# A minibinder against a gammaproteobacterial peroxidase-related enzyme

The target is a peroxidase-related enzyme from Gammaproteobacteria, possibly a single domain of it: LTDKGIFYTAGGLPRAERELAATVASKINGCIYCASVHARKAAQLAKDETAVDTLLAVTPGEDLRDGQSPRWQAEIDAAAALSVTPPALNADHLAALDEQGLDTLAQLDLLQSSGRSR

The starting design is a 72-residue minibinder: MRIEVIPLGKLLLVIADNVVFTFDPNGNIIFFHDAAHPNLRADTREDRRRIRRILRKGRVAYRQARRILAAQ

Backbone model:
Amino acid sequence: LTDKGIFYTAGGLPRAERELAATVASKINGCIYCASVHARKAAQLAKDETAVDTLLAVTPGEDLRDGQSPRWQAEIDAAAALSVTPPALNADHLAALDEQGLDTLAQLDLLQSSGRSR
Amino acid sequence: MRIEVIPLGKLLLVIADNVVFTFDPNGNIIFFHDAAHPNLRADTREDRRRIRRILRKGRVAYRQARRILAAQ
């Protein structure tokens, strides 16, 4: 098992968005502490504490995308889809990421950030 | 084993049961995520044993994915 995708940051996914993906995964996996750590870092890096606080306040089972930018919505959707059992990730998630400007390496970074905390 | 095959640029994303694999063009596993065991870390003998099973699943899943793509 290799972490190569997480360490490819040139032209890849910004750190704030990697932390966003980890927040989503942690929240779905039920690690409230992990989620809060990743969310705080995402808020610092993005300078957008409101968006991250909104995400953390979402009741389990409710839509995590609400109140987020289109780019963050696509990222949240993909990270959540990877994290559920069985995974619901599909081509529509990847197409949405592509539409928001994530190239192949950024999409790989997102998926690895969602799964790496494992 | 049921699989779903999703292109990701030059890479191939394959979902086999609860495991998502990403393969390079040569079939090497770049990354995997087992949604049923999200905390695998190779810290214990049990985790290492499970990782070996997952890697075997990945090799089988890759061959099946290649057959599916060739049929299309």

All structures and binding effects described here are computed, not measured.

## The first strand and the target's helices

Step 1 makes L8->Y + R41->S in the starting design, which I'd call a heavy loser for predicted binding. On the binder's first strand, L8 rests against target Q107. Y8 also reaches target L94 and hydrogen-bonds to the backbone of target L108. However, the binder's loop residue 41 gives up target R118, and binder I6 and I15 lose contacts. The cost could lie in putting a hydroxyl among leucines, in removing the arginine, or both. The starting design remains the parent, the best design so far and the basis for the next edits.

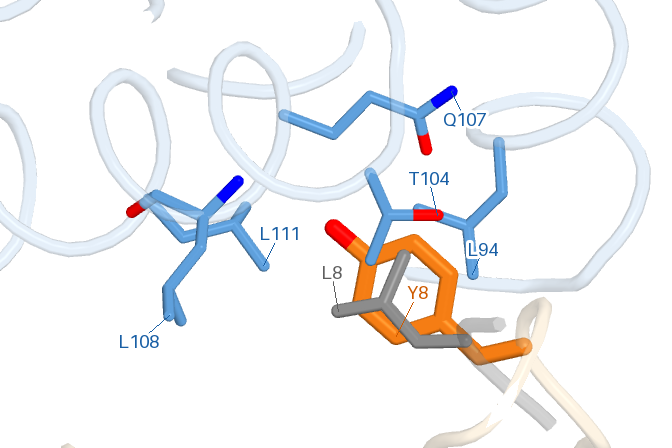
L8->Y beside target L94, Q107 and L108, with the old side chain gray, the new one orange and target residues blue. The close-ups each come from a single predicted structure, whose polar contacts are dashed; the text follows the consensus of the predictions, so the two can differ.

In step 2, when you put L8->F + R66->K into the binder, predicted affinity rises. F8 keeps target Q107 and spreads across target L94, T104, L108 and L111. Binder I6 and I15 lose the same contacts as in step 1, so those losses seem tolerable. Position 66, on the binder's helix, has no lasting contact either way, suggesting that the gain comes from a nonpolar ring filling a leucine-rich patch. Both edits carry forward.

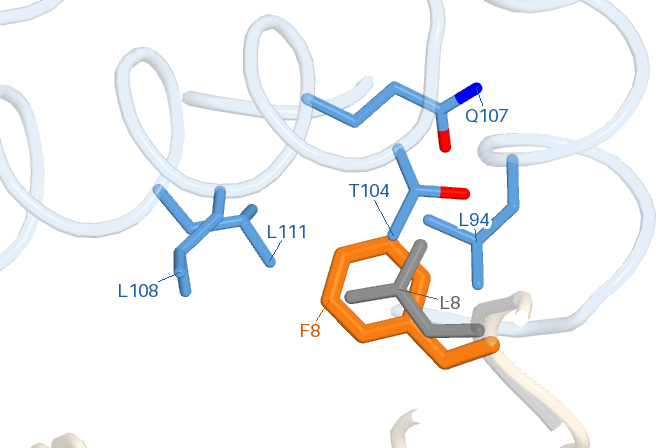
L8->F among target L94, T104, Q107, L108 and L111.

## The sheet facing target L82, L89 and G115

After step 3, D17->H + H33->F, the modelled interface is plausibly far less stable. On the binder's fourth strand, H33 lies against target L82 and G115 and hydrogen-bonds to the G115 backbone. F33 keeps these neighbours, but its ring cannot make that bond. Binder loop residue 17 only grazes the target before and after, making the lost bond the likelier cause. The parent stands.

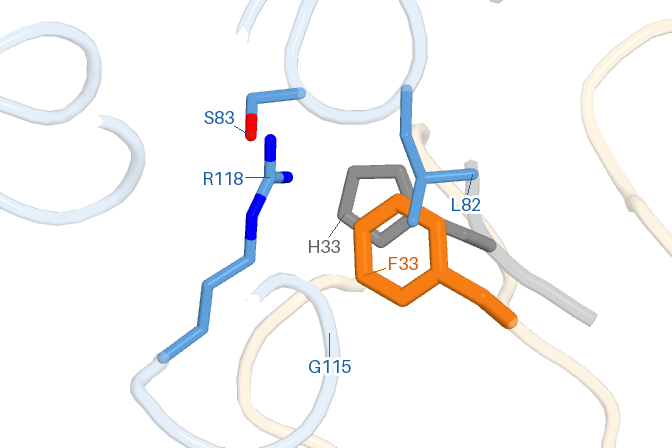
H33->F beside target L82, S83, G115 and R118.

Step 4, L13->M + F31->Y, seems to diminish predicted affinity. On the binder's second strand, M13 keeps target L89 and adds L94. On its fourth, Y31 trades target L82 and G115 for L108 and a hydrogen bond to the L111 backbone, while binder H33 loses its bond to target G115. The new hydroxyl may pull the ring from a better position, though the methionine could also contribute. Neither edit is kept.

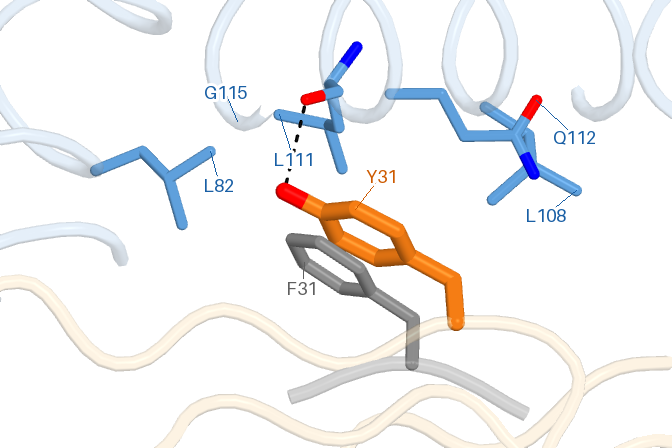
F31->Y among target L82, L108, L111, Q112 and G115.

## The loops and their neighbouring strands

Step 5 makes N18->D + V19->I, and judged against the parent, its predicted hold is firmer. Binder loop residue N18 only skims target T85, P86 and P87, whereas D18 settles against the prolines. Binder A35 also gains target S83. Position 19 makes no steady contact, but isoleucine may support the binder's third strand. A better-seated loop is a reasonable inference, with the credit unresolved. This variant becomes the parent.

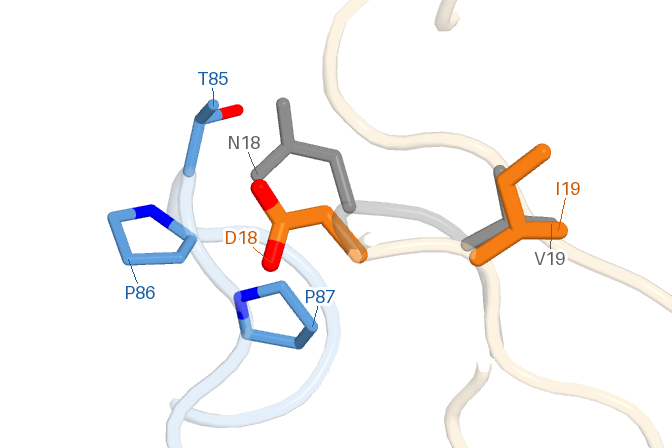
N18->D + V19->I near target T85, P86 and P87.

I'd call step 6, F8->N + P38->S, a loser by a wide margin in predicted binding. Of the broad target patch under F8, the small, polar N8 retains only L94. In the binder's loop, S38 exchanges contact with target N29 for a backbone hydrogen bond to target R118. That bond probably cannot repay the loss of so much nonpolar contact. Both edits are dropped.

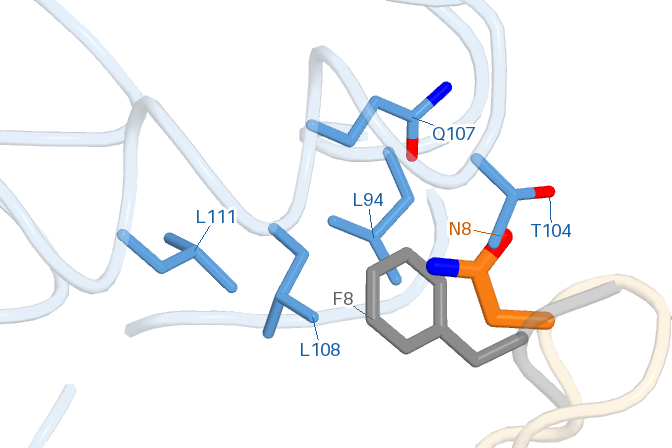
F8->N among target L94, T104, Q107, L108 and L111.

When you introduce N39->D + R63->K in step 7, computed affinity holds about level. Binder loop residue 39 shifts from brushing target R118 to brushing S117, and binder helix residue 63 stays uninvolved. A close approach of positive charges, binder R41 and target R118, disappears without evident benefit. The parent is unchanged.

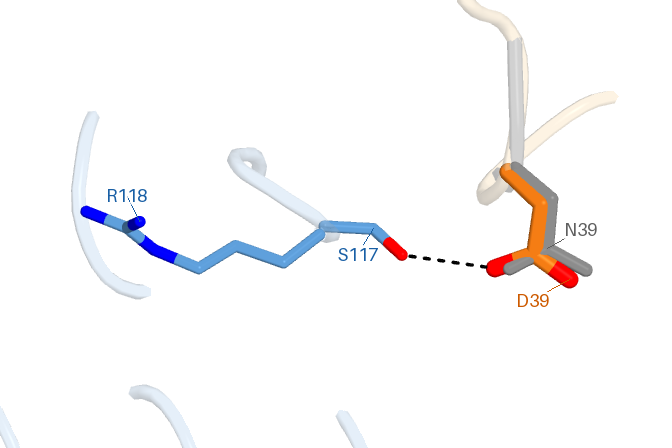
N39->D near target S117 and R118.

After step 8, L13->F + P38->Y, the interface is predicted to be much less stable. In the parent, binder L13 meets target L89 and binder P38 meets target N29. The variant cannot be placed reliably on the target, so contacts do not explain the result. Crowding by either larger side chain is only a possibility. Neither edit survives.

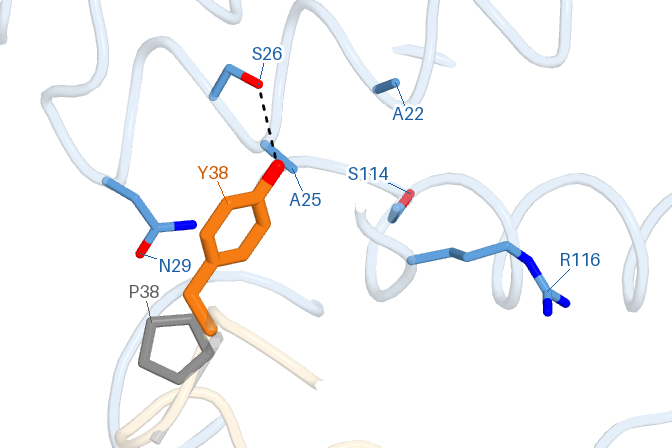
P38->Y with target A25, S26, N29 and R116.

Step 9, T22->V + P38->H, seems to enhance predicted affinity. Both positions keep their partners: V22 on the binder's third strand meets target L108, and binder H38 meets target N29. Valine replaces a hydroxyl with a methyl, which should suit a leucine neighbour, while histidine offers a polar ring to an amide. Either could help, and both enter the parent.

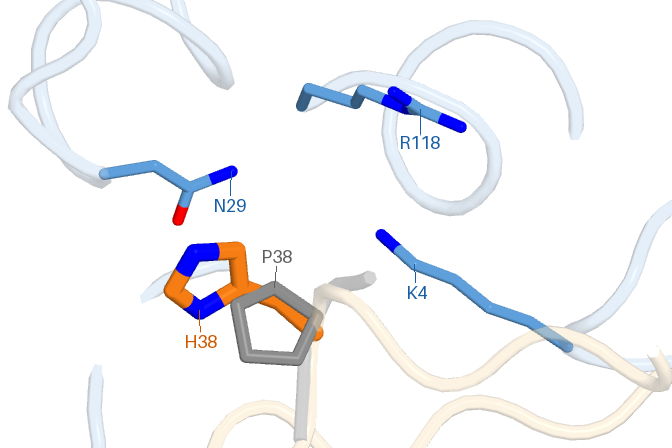
P38->H with target K4, N29 and R118.

I'd call step 10, F8->T + A35->L, a severe loser for predicted binding. No trustworthy bound arrangement emerges, leaving no new contacts to interpret. Threonine is probably too small and polar to cover the target leucines under binder F8, echoing step 6. Leucine might also crowd the spot where binder loop residue A35 meets target S83. The parent stays.

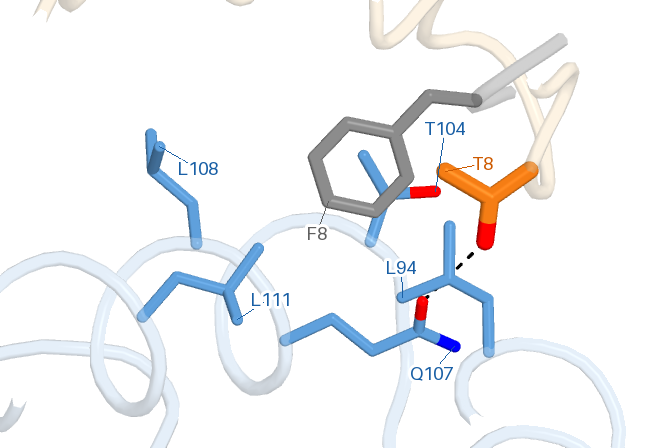
F8->T with target L94, T104, Q107, L108 and L111.

## Across the sheet to its edges

With L11->Y + F32->Y in the binder at step 11, expected affinity is about the same. On the binder's second strand, Y11 keeps the leucine's contact with target T104 and adds L105. Position 32 on its fourth strand has no stable partner with either ring. The extra contact brings no apparent gain, and the edits are not retained.

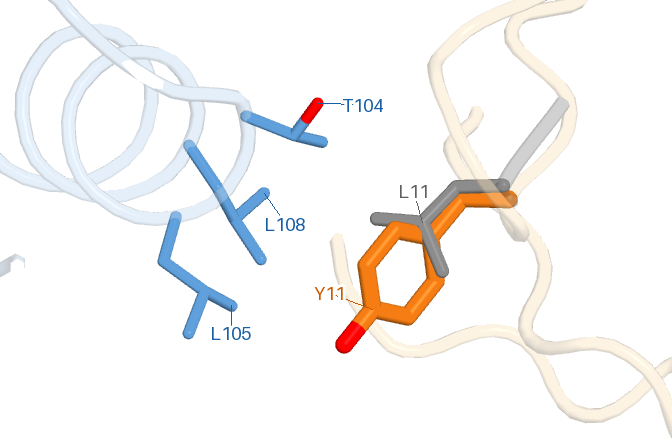
L11->Y beside target T104, L105 and L108.

The modelled interface after step 12, V20->M + F32->M, is plausibly less stable. V20, on the binder's third strand, bridges target L82 and P87, but M20 keeps only L82. Binder D18 also loses target P87, and binder F31 loses target L82. New contacts, including binder M32 with target L1, apparently do not compensate. Compact valine may fit better than flexible methionine, although losing F32 could matter too. Both edits are discarded.

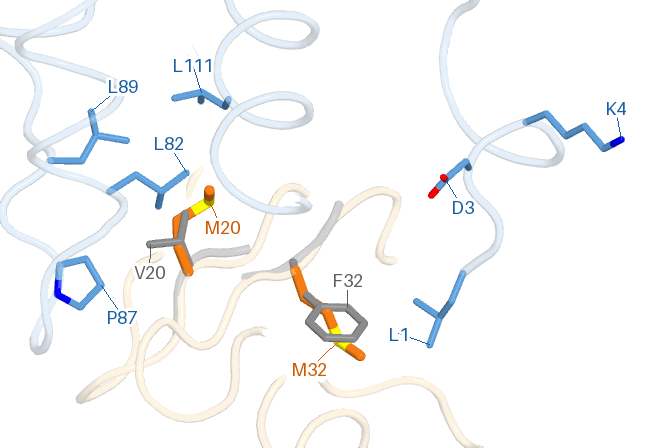
V20->M + F32->M with target L1, L82, P87 and L89.

Step 13 makes I6->M + R41->N, and against the parent its predicted hold is neither firmer nor looser. On the binder's first strand, M6 keeps target N90 and A91 and adds L94. Binder N41 loses the arginine's hydrogen bond to the target R116 backbone and scarcely reaches target R118, but it also removes a like-charge pairing. Gains and losses may cancel. The parent remains.

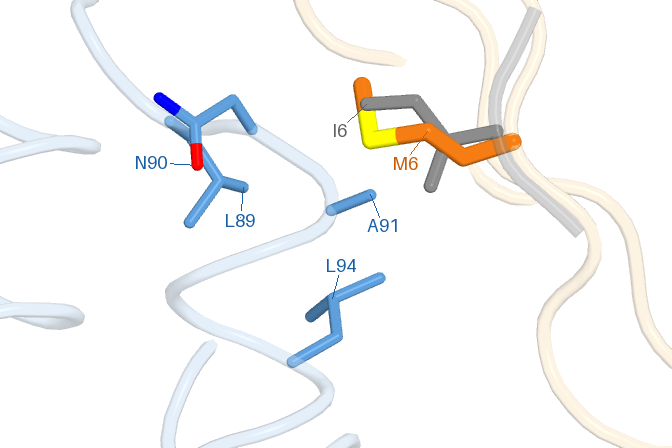
Binder I6->M beside target L89, N90, A91 and L94.

## The fourth strand and the loop beyond it

Step 14, F31->W + H38->P, appears to lower computed affinity. Binder W31 keeps target L82, L111 and Q112 but loses G115, and binder F8 loses target L111, as though the larger ring disturbs its surroundings. The restored binder P38 only brushes target N29 and G115, so either edit could be responsible. Neither is adopted.

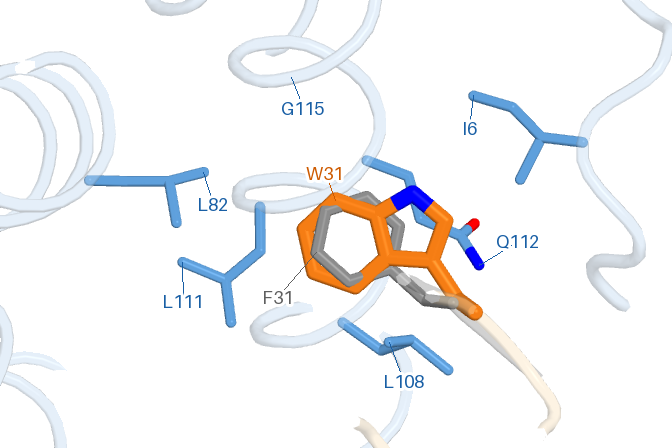
F31->W among target L82, L108, L111, Q112 and G115.

Step 15 makes H38->W + D43->H, and its predicted grip roughly matches the parent's. Binder W38 lies against target N29 as histidine does, and binder loop residue 43 has no persistent contact in either form. Position 38 apparently accepts a large ring, which shifts suspicion in step 8 toward L13->F. The parent is kept.

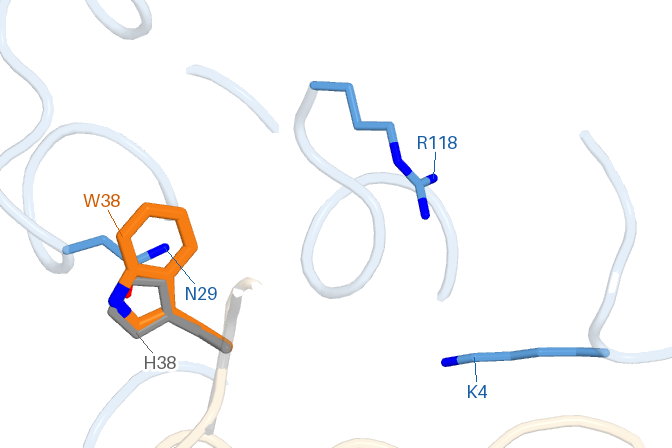
H38->W with target K4, N29 and R118.

I'd call step 16, F32->V + L40->V, a loser for predicted binding. Neither original binder residue steadily touches the target; V32 just grazes target L1, and loop residue V40 gains no partner. Nearby, binder H33 moves its hydrogen bond from the backbone of target G115 to that of L82, while binder F31 loses target G115 and binder A35 loses target S83. The edited residues may normally help position this strand and loop. Both edits are left out.

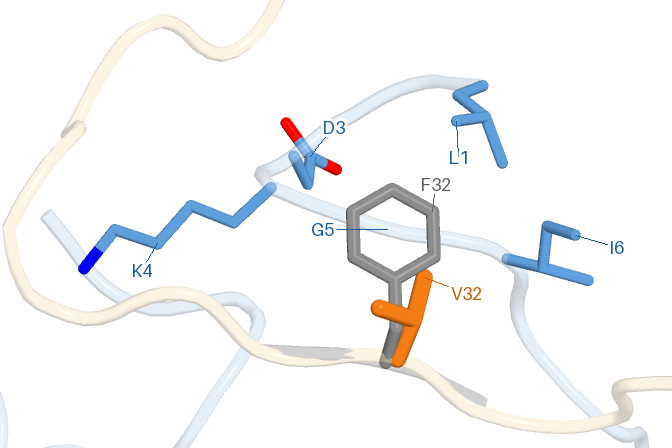
F32->V with target L1, D3, K4, G5 and I6.

## What this target wants from a binder

The best design comes from step 9. It carries L8->F + N18->D + V19->I + T22->V + P38->H + R66->K and is predicted to bind far better than the start, through a confidently modelled interface.

Its sequence is: MRIEVIPFGKLLLVIADDIVFVFDPNGNIIFFHDAAHHNLRADTREDRRRIRRILRKGRVAYRQAKRILAAQ

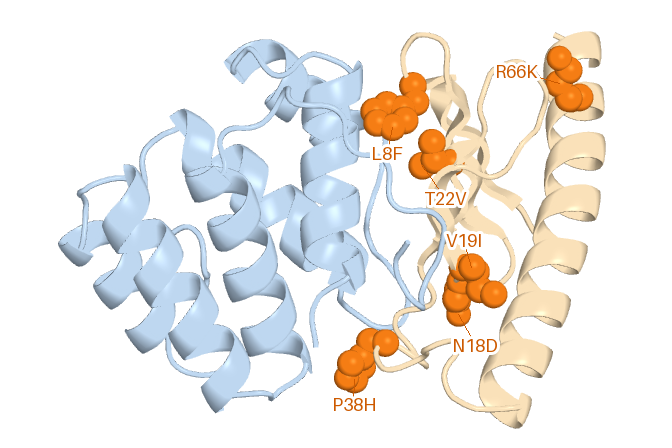
The whole final complex, with the target pale blue, the binder pale orange and side chains that differ from the start as orange spheres.

Because the edits come in pairs, preferences at single positions are inferences. The predictions favor a nonpolar sheet face: binder F8 across target L94, L108 and L111, binder F31 against target L82, L111, Q112 and G115, and compact valines at binder positions 20 and 22. Around it, they favor binder H33 hydrogen-bonded to the target G115 backbone, binder D18 against target P86 and P87, and histidine or tryptophan at binder position 38 beside target N29. Binder positions 6, 11, 39 and 41 appear more forgiving.

Within the binder, the predictions argue against small or polar side chains at 8, tyrosine or tryptophan at 31, and a ring that cannot hydrogen-bond at 33. They also disfavor longer or bulkier residues at 13, 20 and 35, and loss of the aromatic ring at 32. A new hydrogen bond is not expected to help if it costs the close fit of the binder's phenylalanines.